Designing an antibody against a HicB-like antitoxin

A methionine on a helix crowded with glutamates and aspartates is the landmark of this site, which extends onto neighbouring strands and loops. The target is a HicB-like antitoxin domain-containing protein from Chloroflexota, and the binder is an antibody Fv. All structures and outcomes here are computed predictions, and no binding has been measured.

Target sequence: MTFSGVRARKAMTDDERERLIQEIVARPYRKVISGDDMEGYLAEAPELPGCVTAGATVDEALEMLRDAMEGWIECALAAGDPIPEPEATCA

Starting antibody: VH: DVQLVESGGGLVQPGGSRKLSCAASGFSFRRYGLHWVRQAPEMGLEWVAYISGSRGKTYYGDTVKGRFTISRDNPKNTLFLQMTSLRSEDTAMYYCARIERIGGIYSRALAYWGQGTSVTVSS VL: NIMLTQSPSSLAVSAGERVTMSCKSTQSLLFLGPYRHPLAWYQQKPGQSPKLLIYWASTRASGVPDRFTGSGSGTDFTLTINSVQPEDLAVYYCHQSLNQPTFGGGTKLEIK

This is the structural model for those sequences.
């Protein structure tokens, strides 16, 4: 059964947690950018519900999205919440 | 509790330099981009600069670009603003600020502010 | 850059009165999809740093009393204080973060 104690009360060191965050954020999550140079850009990672940010340029929006995704993952790890896997490519 | 404490302000002559510091505590420092915002006497608030969390990408307001450098030391939980070629219009209270996060969502609103450090550029 | 114009520049009211103040942007702050306007309101009491009141145009920040209400969309935004308290004496600023952040010039609220 899934009650295995996998998260044996999160005894990870700070270094172990950071490596895990970097491993997870490097997975092929979809990133959706919308907007234009006049009104700015919205960036989101739809597989991580509510992971949204904005920027004046595409580069800024993506950079802020990277920080937001790391924060989302860190929060989920701290809460013991499941972290969604990236979706397989749909037909 | 989130705390941001600025230091390093003071009186500086025009053309001079000054480095401001912001000591952060109570949150996972490298997960957040941080801002400098300034407030001149009898004027409103002006955004100065931003630096992203883990990669340290920097962005500047037009009035300070080329003269100010934002930086961070993630191991020491400290944000910096190196100011050079200071002008009288740079006289202001300088705040560091951090965005709001609700359940993993970054709102880009500045939820946490330090008490500020005053820079006066005067002969 | 997106400019924000606040009005009035100042006002004075008696405690218990309802107050409204305006923030208008030079371009729409509408996001595509379900996301909120990146418009925030801050309170700055004398001698203090700014304090976040409202973000996404209408969402109250943690610990902010129910008497503070943000509303509006597009280019026109309003902060309302339903029953002003003496401790609400402050300057109120709006702030957009759609692109390079900018702030309004502020509305000074005084209590008679």
């Amino acid at each position: 059964m899934t009650f295995s104690g996998v998260r044996a009360r999160k005894a990870m060191t700070d270094d172990e947690r950071e490596r895990l965050i970097q491993e997870i954020v490097a997975r092929p999550y979809r990133k959706v950018i919308s907007g234009d140079d006049m009104e700015g850009y919205l960036a989101e990672a739809p597989e991580l519900p509510g992971c949204v940010t904005a920027g004046a340029t595409v580069d800024e929006a993506l950079e802020m999205l990277r920080d937001a995704m790391e924060g989302w993952i860190e929060c989920a790890l701290a809460a013991g919440d499941p972290i969604p896997e990236p979706e397989a490519t749909c037909a | 509790d989130v705390q941001l404490v600025e230091s390093g302000g003071g009186l500086v002559q025009p053309g001079g330099s000054r480095k401001l510091s912001c000591a952060a505590s109570g949150f996972s420092f490298r997960r957040y981009g941080l801002h400098w915002v300034r407030q001149a006497p009898e004027m409103g608030l002006e955004w100065v600069a931003y630096i992203s969390g883990s990669r340290g990408k920097t962005y500047y307001g037009d009035t300070v670009k080329g003269r100010f450098t934002i930086s961070r030391d993630n191991p020491k939980n400290t944000l910096f603003l190196q100011m050079t070629s200071l002008r009288s219009e740079d006289t202001a209270m300088y705040y560091c600020a951090r965005i709001e996060r609700i359940g993993g969502i970054y709102s880009r609103a500045l939820a946490y502010w330090g008490q500020g450090t005053s820079v006066t550029v005067s002969s | 850059n997106i400019m924000l114009t606040q009005s009035p520049s100042s006002l004075a009211v008696s405690a218990g009165e309802r107050v409204t103040m305006s923030c208008k942007s030079t371009q729409s702050l509408l996001f595509l999809g379900p996301y909120r306007h990146p418009l925030a309101w801050y309170q700055q009491k004398p001698g203090q740093s700014p304090k976040l009141l409202i973000y996404w145009a209408s969402t109250r920040a943690s610990g902010v009393p129910d008497r503070f209400t943000g509303s509006g969309s597009g280019t026109d935004f309003t902060l309302t204080i339903n029953s002003v308290q003496p401790e609400d004496l402050a300057v109120y600023y709006c702030h957009q973060s759609l692109n390079q952040p900018t702030f309004g010039g502020g509305t000074k609220l005084e209590i008679k």

The prefixes H: and L: mark the antibody's heavy and light chains, and residues without a prefix belong to the target. Numbering is sequential along each chain and follows no antibody scheme. Each mutant is made from, and compared with, the best design so far, called the template.

1. Problem: H:Tyr50 rests against Met64, H:Ser52 hydrogen-bonds to Glu63, and L:Leu32 grazes Ser34, Gly35 and Leu42. What comes of changing H:Tyr50 to Arg, H:Ser52 to Tyr and L:Leu32 to His? Solution: The mutant scores below the template. Both new heavy-chain residues engage Glu60, the arginine through a salt bridge, and L:His32 makes a backbone hydrogen bond with Glu39. However, L:Gln27 loses Met38 and L:Phe31 loses Leu42. These losses may outweigh the gains, though no single substitution can be blamed.

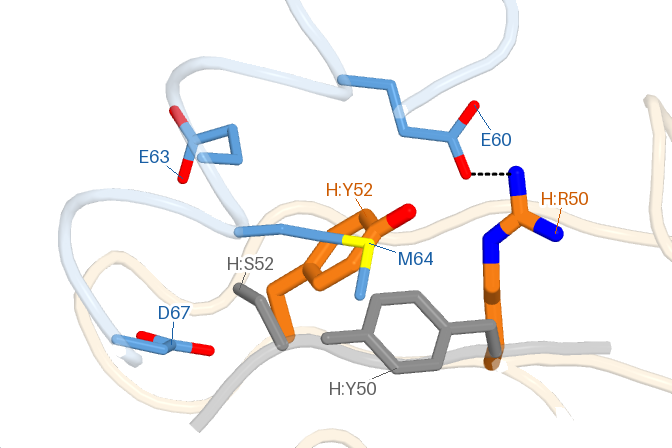
H:Ser52 to Tyr and H:Tyr50 to Arg, with old side chains gray, new ones orange, and target residues Glu60, Glu63, Met64 and Asp67 blue. In every panel, a dashed line is a polar contact in that particular model; the discussion ignores those that don't recur across predictions.

2. Problem: H:Arg31, in CDR-H1, forms salt bridges with Glu18, Glu70 and Glu74. How does H:Arg31 to Lys fare? Solution: It scores far below the template, and the antibody cannot be placed reliably on the target. Lysine keeps the charge, but its single amino group probably cannot span these carboxylates as arginine's broad guanidinium group does.

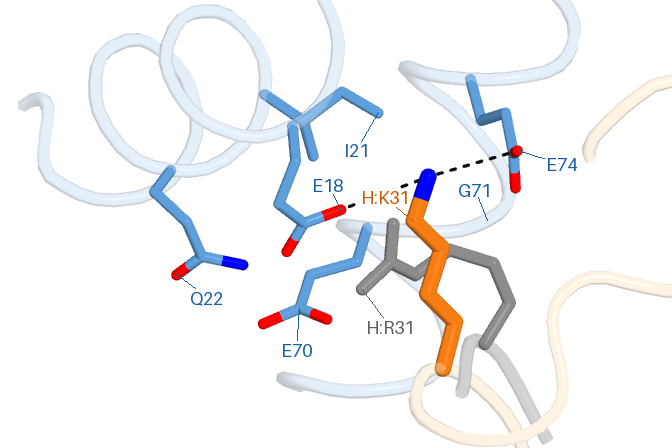
H:Arg31 to Lys, with Glu18, Glu70 and Glu74.

3. Problem: H:Ser28 hydrogen-bonds to Glu74, while L:Ser28 and L:Tyr35 make no lasting contact. What is the effect of H:Ser28 to Thr, L:Ser28 to Thr and L:Tyr35 to Arg? Solution: The result is about level with the template, which stays. H:Thr28 only brushes Glu74, but H:Arg101 gains a salt bridge to it, perhaps compensating. Neither new light-chain residue settles against the target.

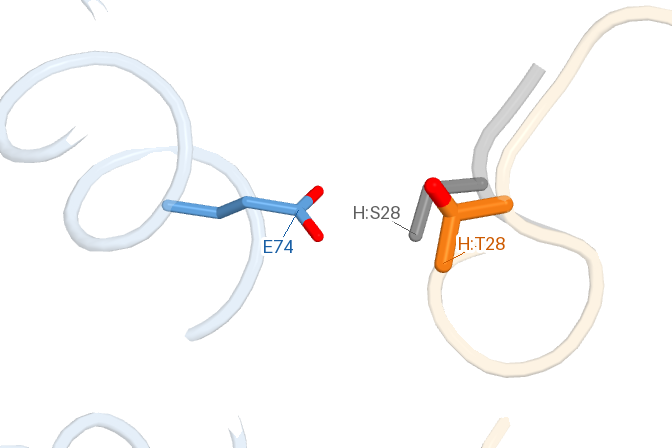
H:Ser28 to Thr, with Glu74.

4. Problem: H:Gly103, in CDR-H3, has no consistent partner on the target. What does H:Gly103 to Tyr do? Solution: The score hardly moves, and glycine stays. The ring only skims Gly50, and H:Arg108 loses its packing against Met64. There seems to be room for a large side chain here, but little for it to grip.

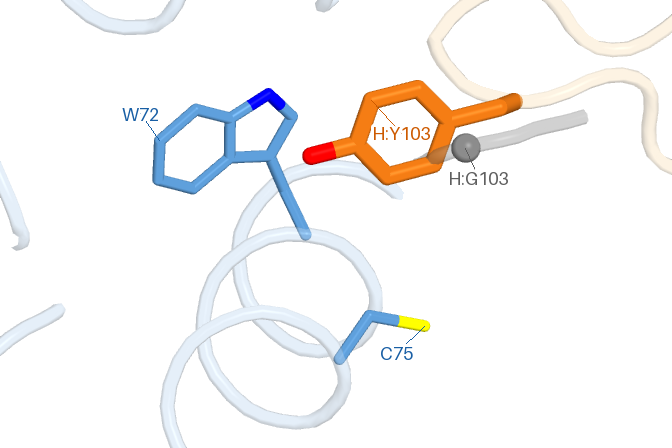
H:Gly103 to Tyr, with Trp72 and Cys75.

5. Problem: H:Arg55, in CDR-H2, forms a salt bridge with Glu63 but lies near the like charge of Arg66. How does H:Arg55 to Glu compare? Solution: The template scores above this mutant. The glutamate pairs with Arg66, and L:Pro34 and L:Tyr35 gain contacts at Val52 and Thr53, but the Glu63 salt bridge is gone. On such an acidic helix, an added negative charge probably costs more than one favorable pairing returns.

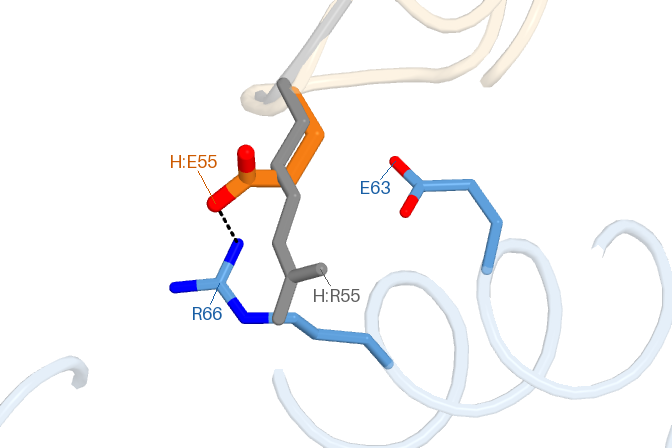
H:Arg55 to Glu, with Glu63 and Arg66.

6. Problem: L:Asn99, in CDR-L3, lies against Ala56. What follows from L:Asn99 to Gly? Solution: Mutant and template score about alike, and the template is kept. Glycine scarcely reaches Ala56, which suggests that the asparagine's packing contributes little.

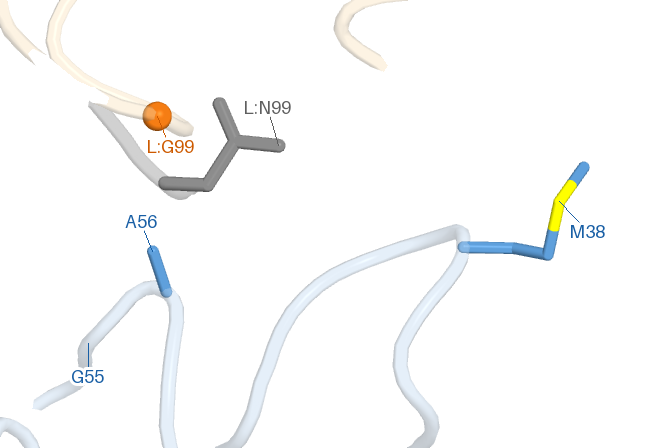
L:Asn99 to Gly, with Met38, Gly55 and Ala56.

7. Problem: Besides making its salt bridges, H:Arg31 lies along Glu70, Gly71 and Glu74. Where does H:Arg31 to Thr leave the design? Solution: It scores far below the template, with no dependable model of the complex. Threonine is short and neutral, so it presumably supplies neither the reach nor the charge that suits the glutamate cluster.

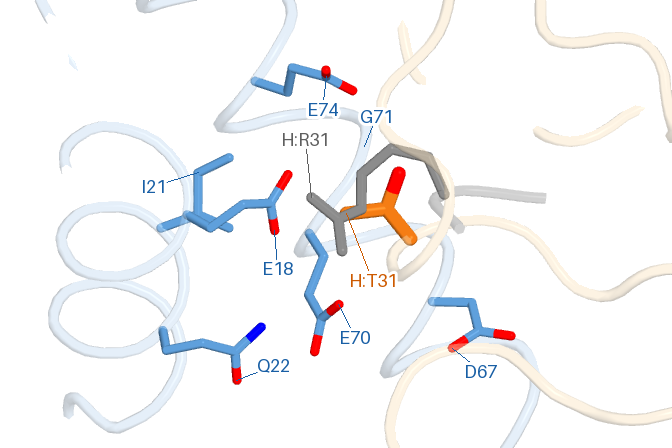
H:Arg31 to Thr, with Glu18, Asp67, Glu70 and Glu74.

8. Problem: Tryptophan would bring a large, flat ring to the spot where H:Arg31 meets Glu18, Glu70 and Glu74. What does H:Arg31 to Trp give? Solution: The score falls far below the template's, and the antibody's position is uncertain. Bulk and a ring NH apparently cannot replace a flexible, charged group with several hydrogen-bond donors.

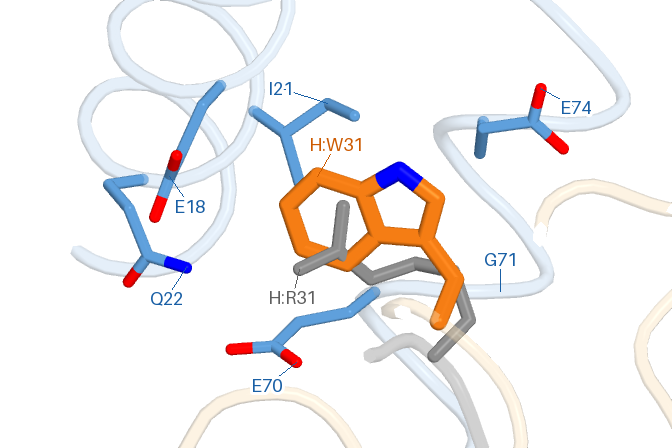
H:Arg31 to Trp, with Glu18, Ile21, Glu70 and Glu74.

9. Problem: L:Leu32, in CDR-L1, has only glancing contact with Ser34, Gly35 and Leu42. How does L:Leu32 to Met score? Solution: It roughly matches the template, so leucine remains. Methionine fits more closely against Ser34 and Gly35, but these small residues probably offer too little nonpolar surface to reward it.

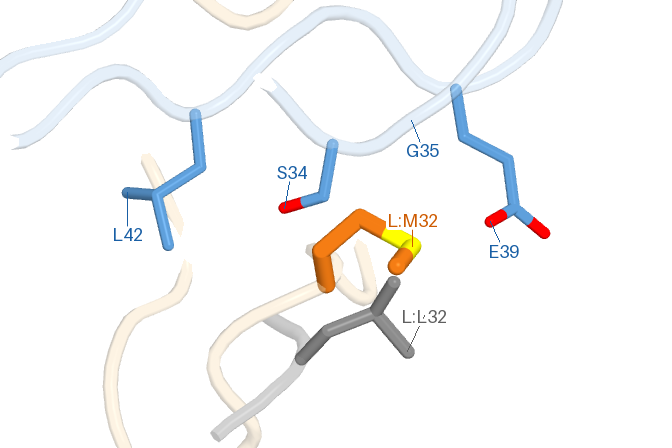
L:Leu32 to Met, with Ser34, Gly35, Glu39 and Leu42.

10. Problem: H:Arg108, in CDR-H3, hydrogen-bonds to the backbone of Ala54 and leans on Ala54 and Met64. What happens with H:Arg108 to Thr? Solution: This mutant scores below the template. Threonine keeps no stable contact with the target, most likely because it is too short to reach either the strand or the helix.

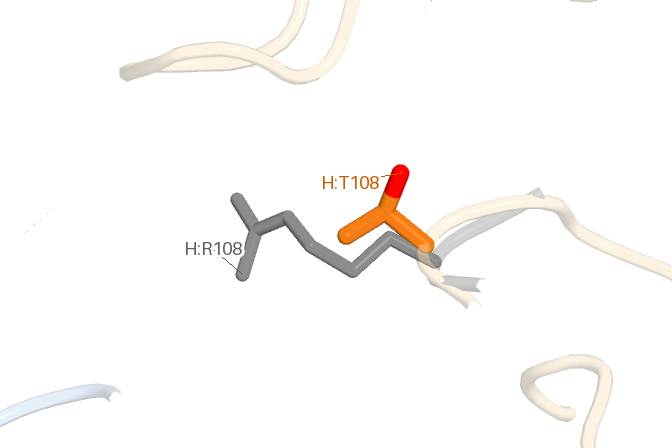
H:Arg108 to Thr, with the old binder laid onto the new pose and no target residue close enough to draw.

11. Problem: The backbone of H:Gly53 hydrogen-bonds to Asp67, H:Lys57 pairs with Asp59 and touches Glu63, and L:Gln27 hydrogen-bonds to the Met38 backbone. What results from H:Gly53 to Asn, H:Lys57 to Asn and L:Gln27 to His? Solution: Together they score far below the template and yield no trustworthy pose. Crowding near Asp67 or loss of the lysine's charge could be responsible, but the substitutions cannot be judged separately.

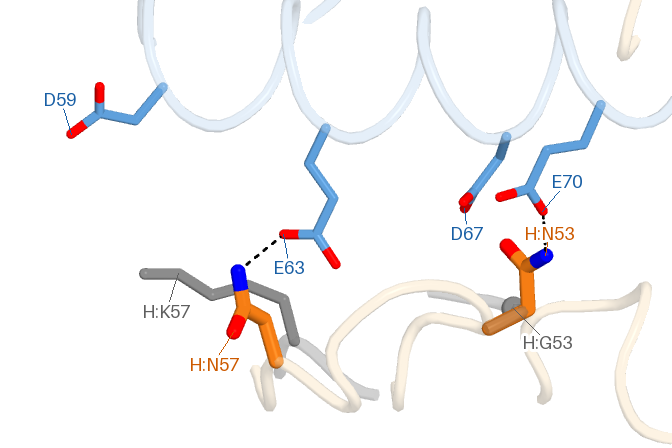
H:Lys57 to Asn and H:Gly53 to Asn, with Asp59, Glu63, Asp67 and Glu70.

12. Problem: H:Ser52, in CDR-H2, sits against Glu63 and hydrogen-bonds to it. What is the outcome of H:Ser52 to Asp? Solution: The template scores far above the mutant, whose placement is unreliable. The likely reason is that a small hydroxyl suits this spot, whereas aspartate removes the donor and sets a negative charge beside Glu63.

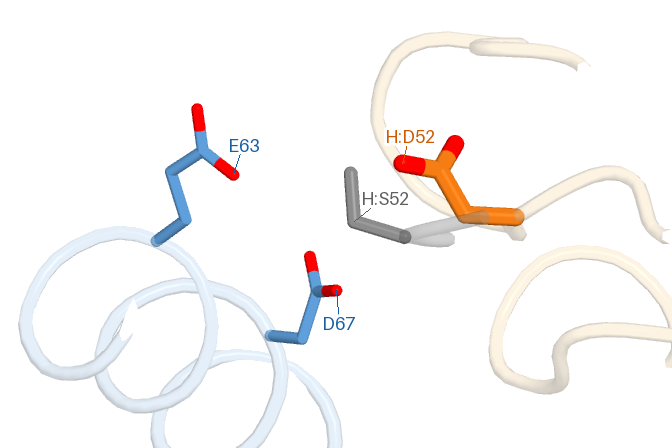
H:Ser52 to Asp, with Glu63 and Asp67.

13. Problem: Tyrosine would offer a hydroxyl on a ring to the glutamates that H:Arg31 bridges. How does H:Arg31 to Tyr perform? Solution: It scores below the template, though by less than lysine, threonine or tryptophan. It presumably cannot reproduce arginine's salt-bridge network, and without a reliable pose the smaller drop is unexplained.

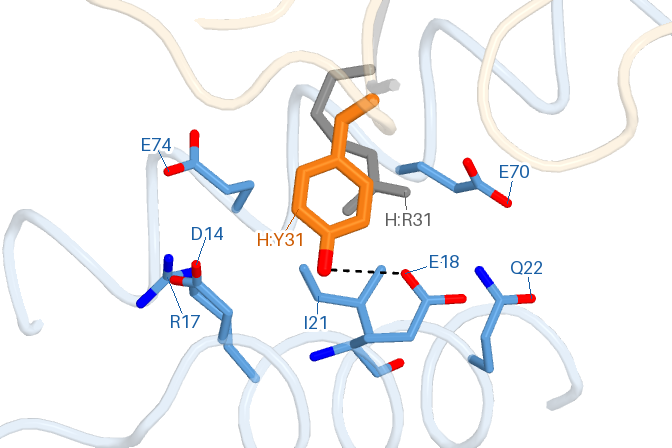
H:Arg31 to Tyr, with Glu18, Gln22, Glu70 and Glu74.

14. Problem: H:Arg30 forms a salt bridge with Glu18, H:Ser52 hydrogen-bonds to Glu63, and L:Phe31 rests on Leu42. What about H:Arg30 to His, H:Ser52 to Arg and L:Phe31 to Tyr? Solution: The combination scores far below the template, leaving the binding geometry unresolved. Losing the salt bridge may matter, as may forcing a long side chain into the serine's place, but neither effect is isolated.

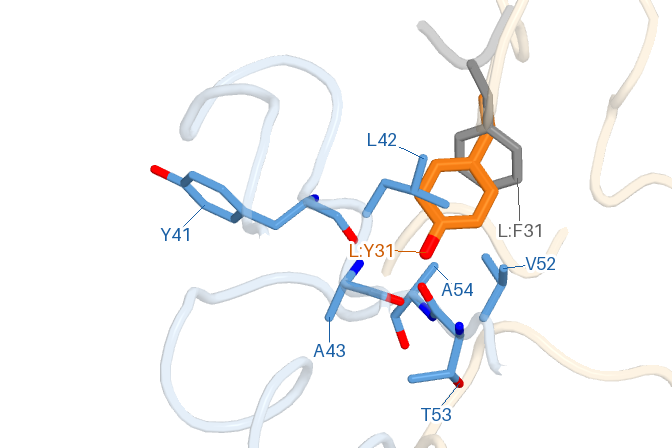
L:Phe31 to Tyr, with the mutant laid onto the earlier design's pose beside Tyr41, Leu42, Val52 and Ala54.

15. Problem: H:Arg108 touches Met64 on the helix and hydrogen-bonds to the Ala54 backbone on the strand. What does H:Arg108 to Lys bring? Solution: The mutant scores above the template and replaces it. Lysine preserves those contacts, while L:Pro34 now meets Val52 and L:Tyr35 meets Thr53 and Ala54. Unlike threonine, lysine has the reach, and its slimmer tip compared with arginine may let CDR-L1 settle closer to the strand.

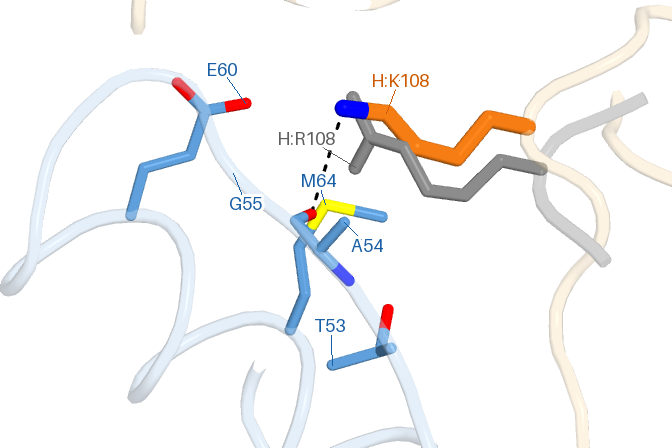
H:Arg108 to Lys, with Thr53, Ala54, Glu60 and Met64.

16. Problem: In the template carrying H:Lys108, L:Gly33 lightly touches Leu42. How does L:Gly33 to Val turn out? Solution: Its score is below the template's, so glycine stays. Valine still only grazes Leu42. H:Ile105 gains contact with Gly50, but L:Phe31 loses Glu39 and L:Tyr35 loses Ala54. A branched residue may disturb a CDR-L1 shape that glycine's flexible backbone allows.

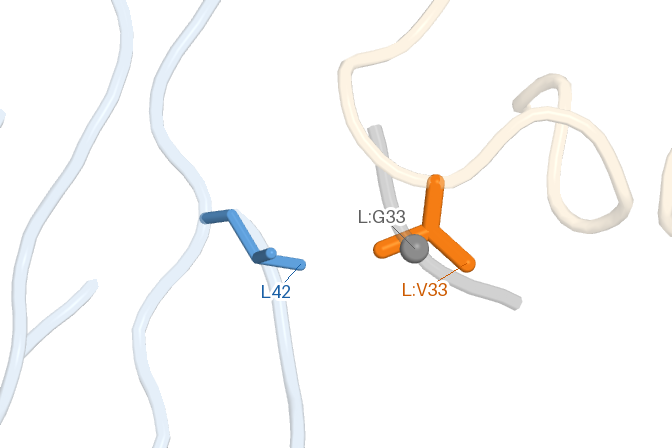
L:Gly33 to Val, with Leu42.

17. Problem: H:Ser28 hydrogen-bonds to Glu74, and H:Ser54 to Asp67 and Glu70. H:Tyr106 lies against Asp67 and Ala68 and hydrogen-bonds to the Asp67 backbone. What comes of H:Ser28 to Asn, H:Ser54 to Thr and H:Tyr106 to Gln? Solution: The mutant scores above the template, and all three substitutions are kept. H:Asn28 still bonds to Glu74 and H:Thr54 to Glu70. H:Gln106 pairs backbone to backbone with Val52 and hydrogen-bonds to Thr53 and the Met64 backbone. H:Arg101 shifts from Gly71 to the Asp67 backbone, H:Arg31 also leaves Gly71, H:Tyr59 bonds to Asp59, and H:Ile105 meets Val52. Glutamine's link between strand and helix is a plausible contributor, but the credit belongs to the set.

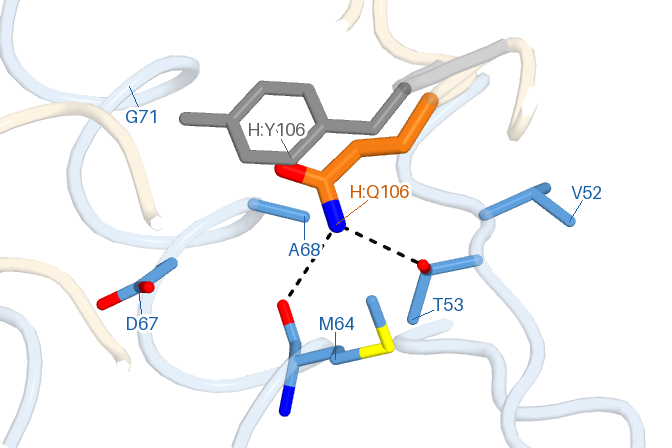
H:Tyr106 to Gln, with Val52, Thr53, Met64, Asp67 and Ala68.

The best design is mutant 17, which carries H:Ser28 to Asn, H:Ser54 to Thr, H:Tyr106 to Gln and H:Arg108 to Lys. It scores far above the starting antibody, and its interface is predicted with confidence.

Final antibody: VH: DVQLVESGGGLVQPGGSRKLSCAASGFNFRRYGLHWVRQAPEMGLEWVAYISGTRGKTYYGDTVKGRFTISRDNPKNTLFLQMTSLRSEDTAMYYCARIERIGGIQSKALAYWGQGTSVTVSS VL: NIMLTQSPSSLAVSAGERVTMSCKSTQSLLFLGPYRHPLAWYQQKPGQSPKLLIYWASTRASGVPDRFTGSGSGTDFTLTINSVQPEDLAVYYCHQSLNQPTFGGGTKLEIK

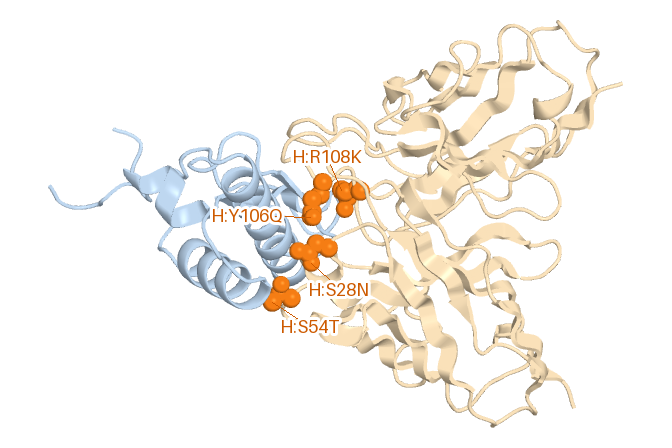
The whole final complex, with the target pale blue, the binder pale orange and the side chains that differ from the start as orange spheres.

On the acidic helices, the predictions favor well-placed positive charges and hydrogen-bond donors. The clearest preference is for H:Arg31 facing Glu18, Glu70 and Glu74, flanked by H:Arg30 and a small polar residue at H:28. In CDR-H2 they favor the small hydroxyl of H:Ser52 and the charge of H:Arg55 at Glu63. The best design also has H:Gly53 at Asp67, H:Thr54 at Glu70 and the ring of H:Tyr50 on Met64.

Along the strand from Val52 to Ala54, the predictions favor hydrogen bonds to the target's backbone. H:108 calls for a long donor, with lysine scoring above arginine and threonine below it. H:Gln106 fits here too, although it is tested only in combination. L:Phe31, L:Pro34 and L:Tyr35 cover this strand and Leu42 with nonpolar surface, and glycine is preferred to valine at L:33.

The predictions argue against replacing H:Arg31, even with lysine, against acidic residues at H:52 or H:55, and against a short side chain at H:108. The single substitutions tried at H:103, L:32 and L:99 make little difference, so these positions appear more tolerant.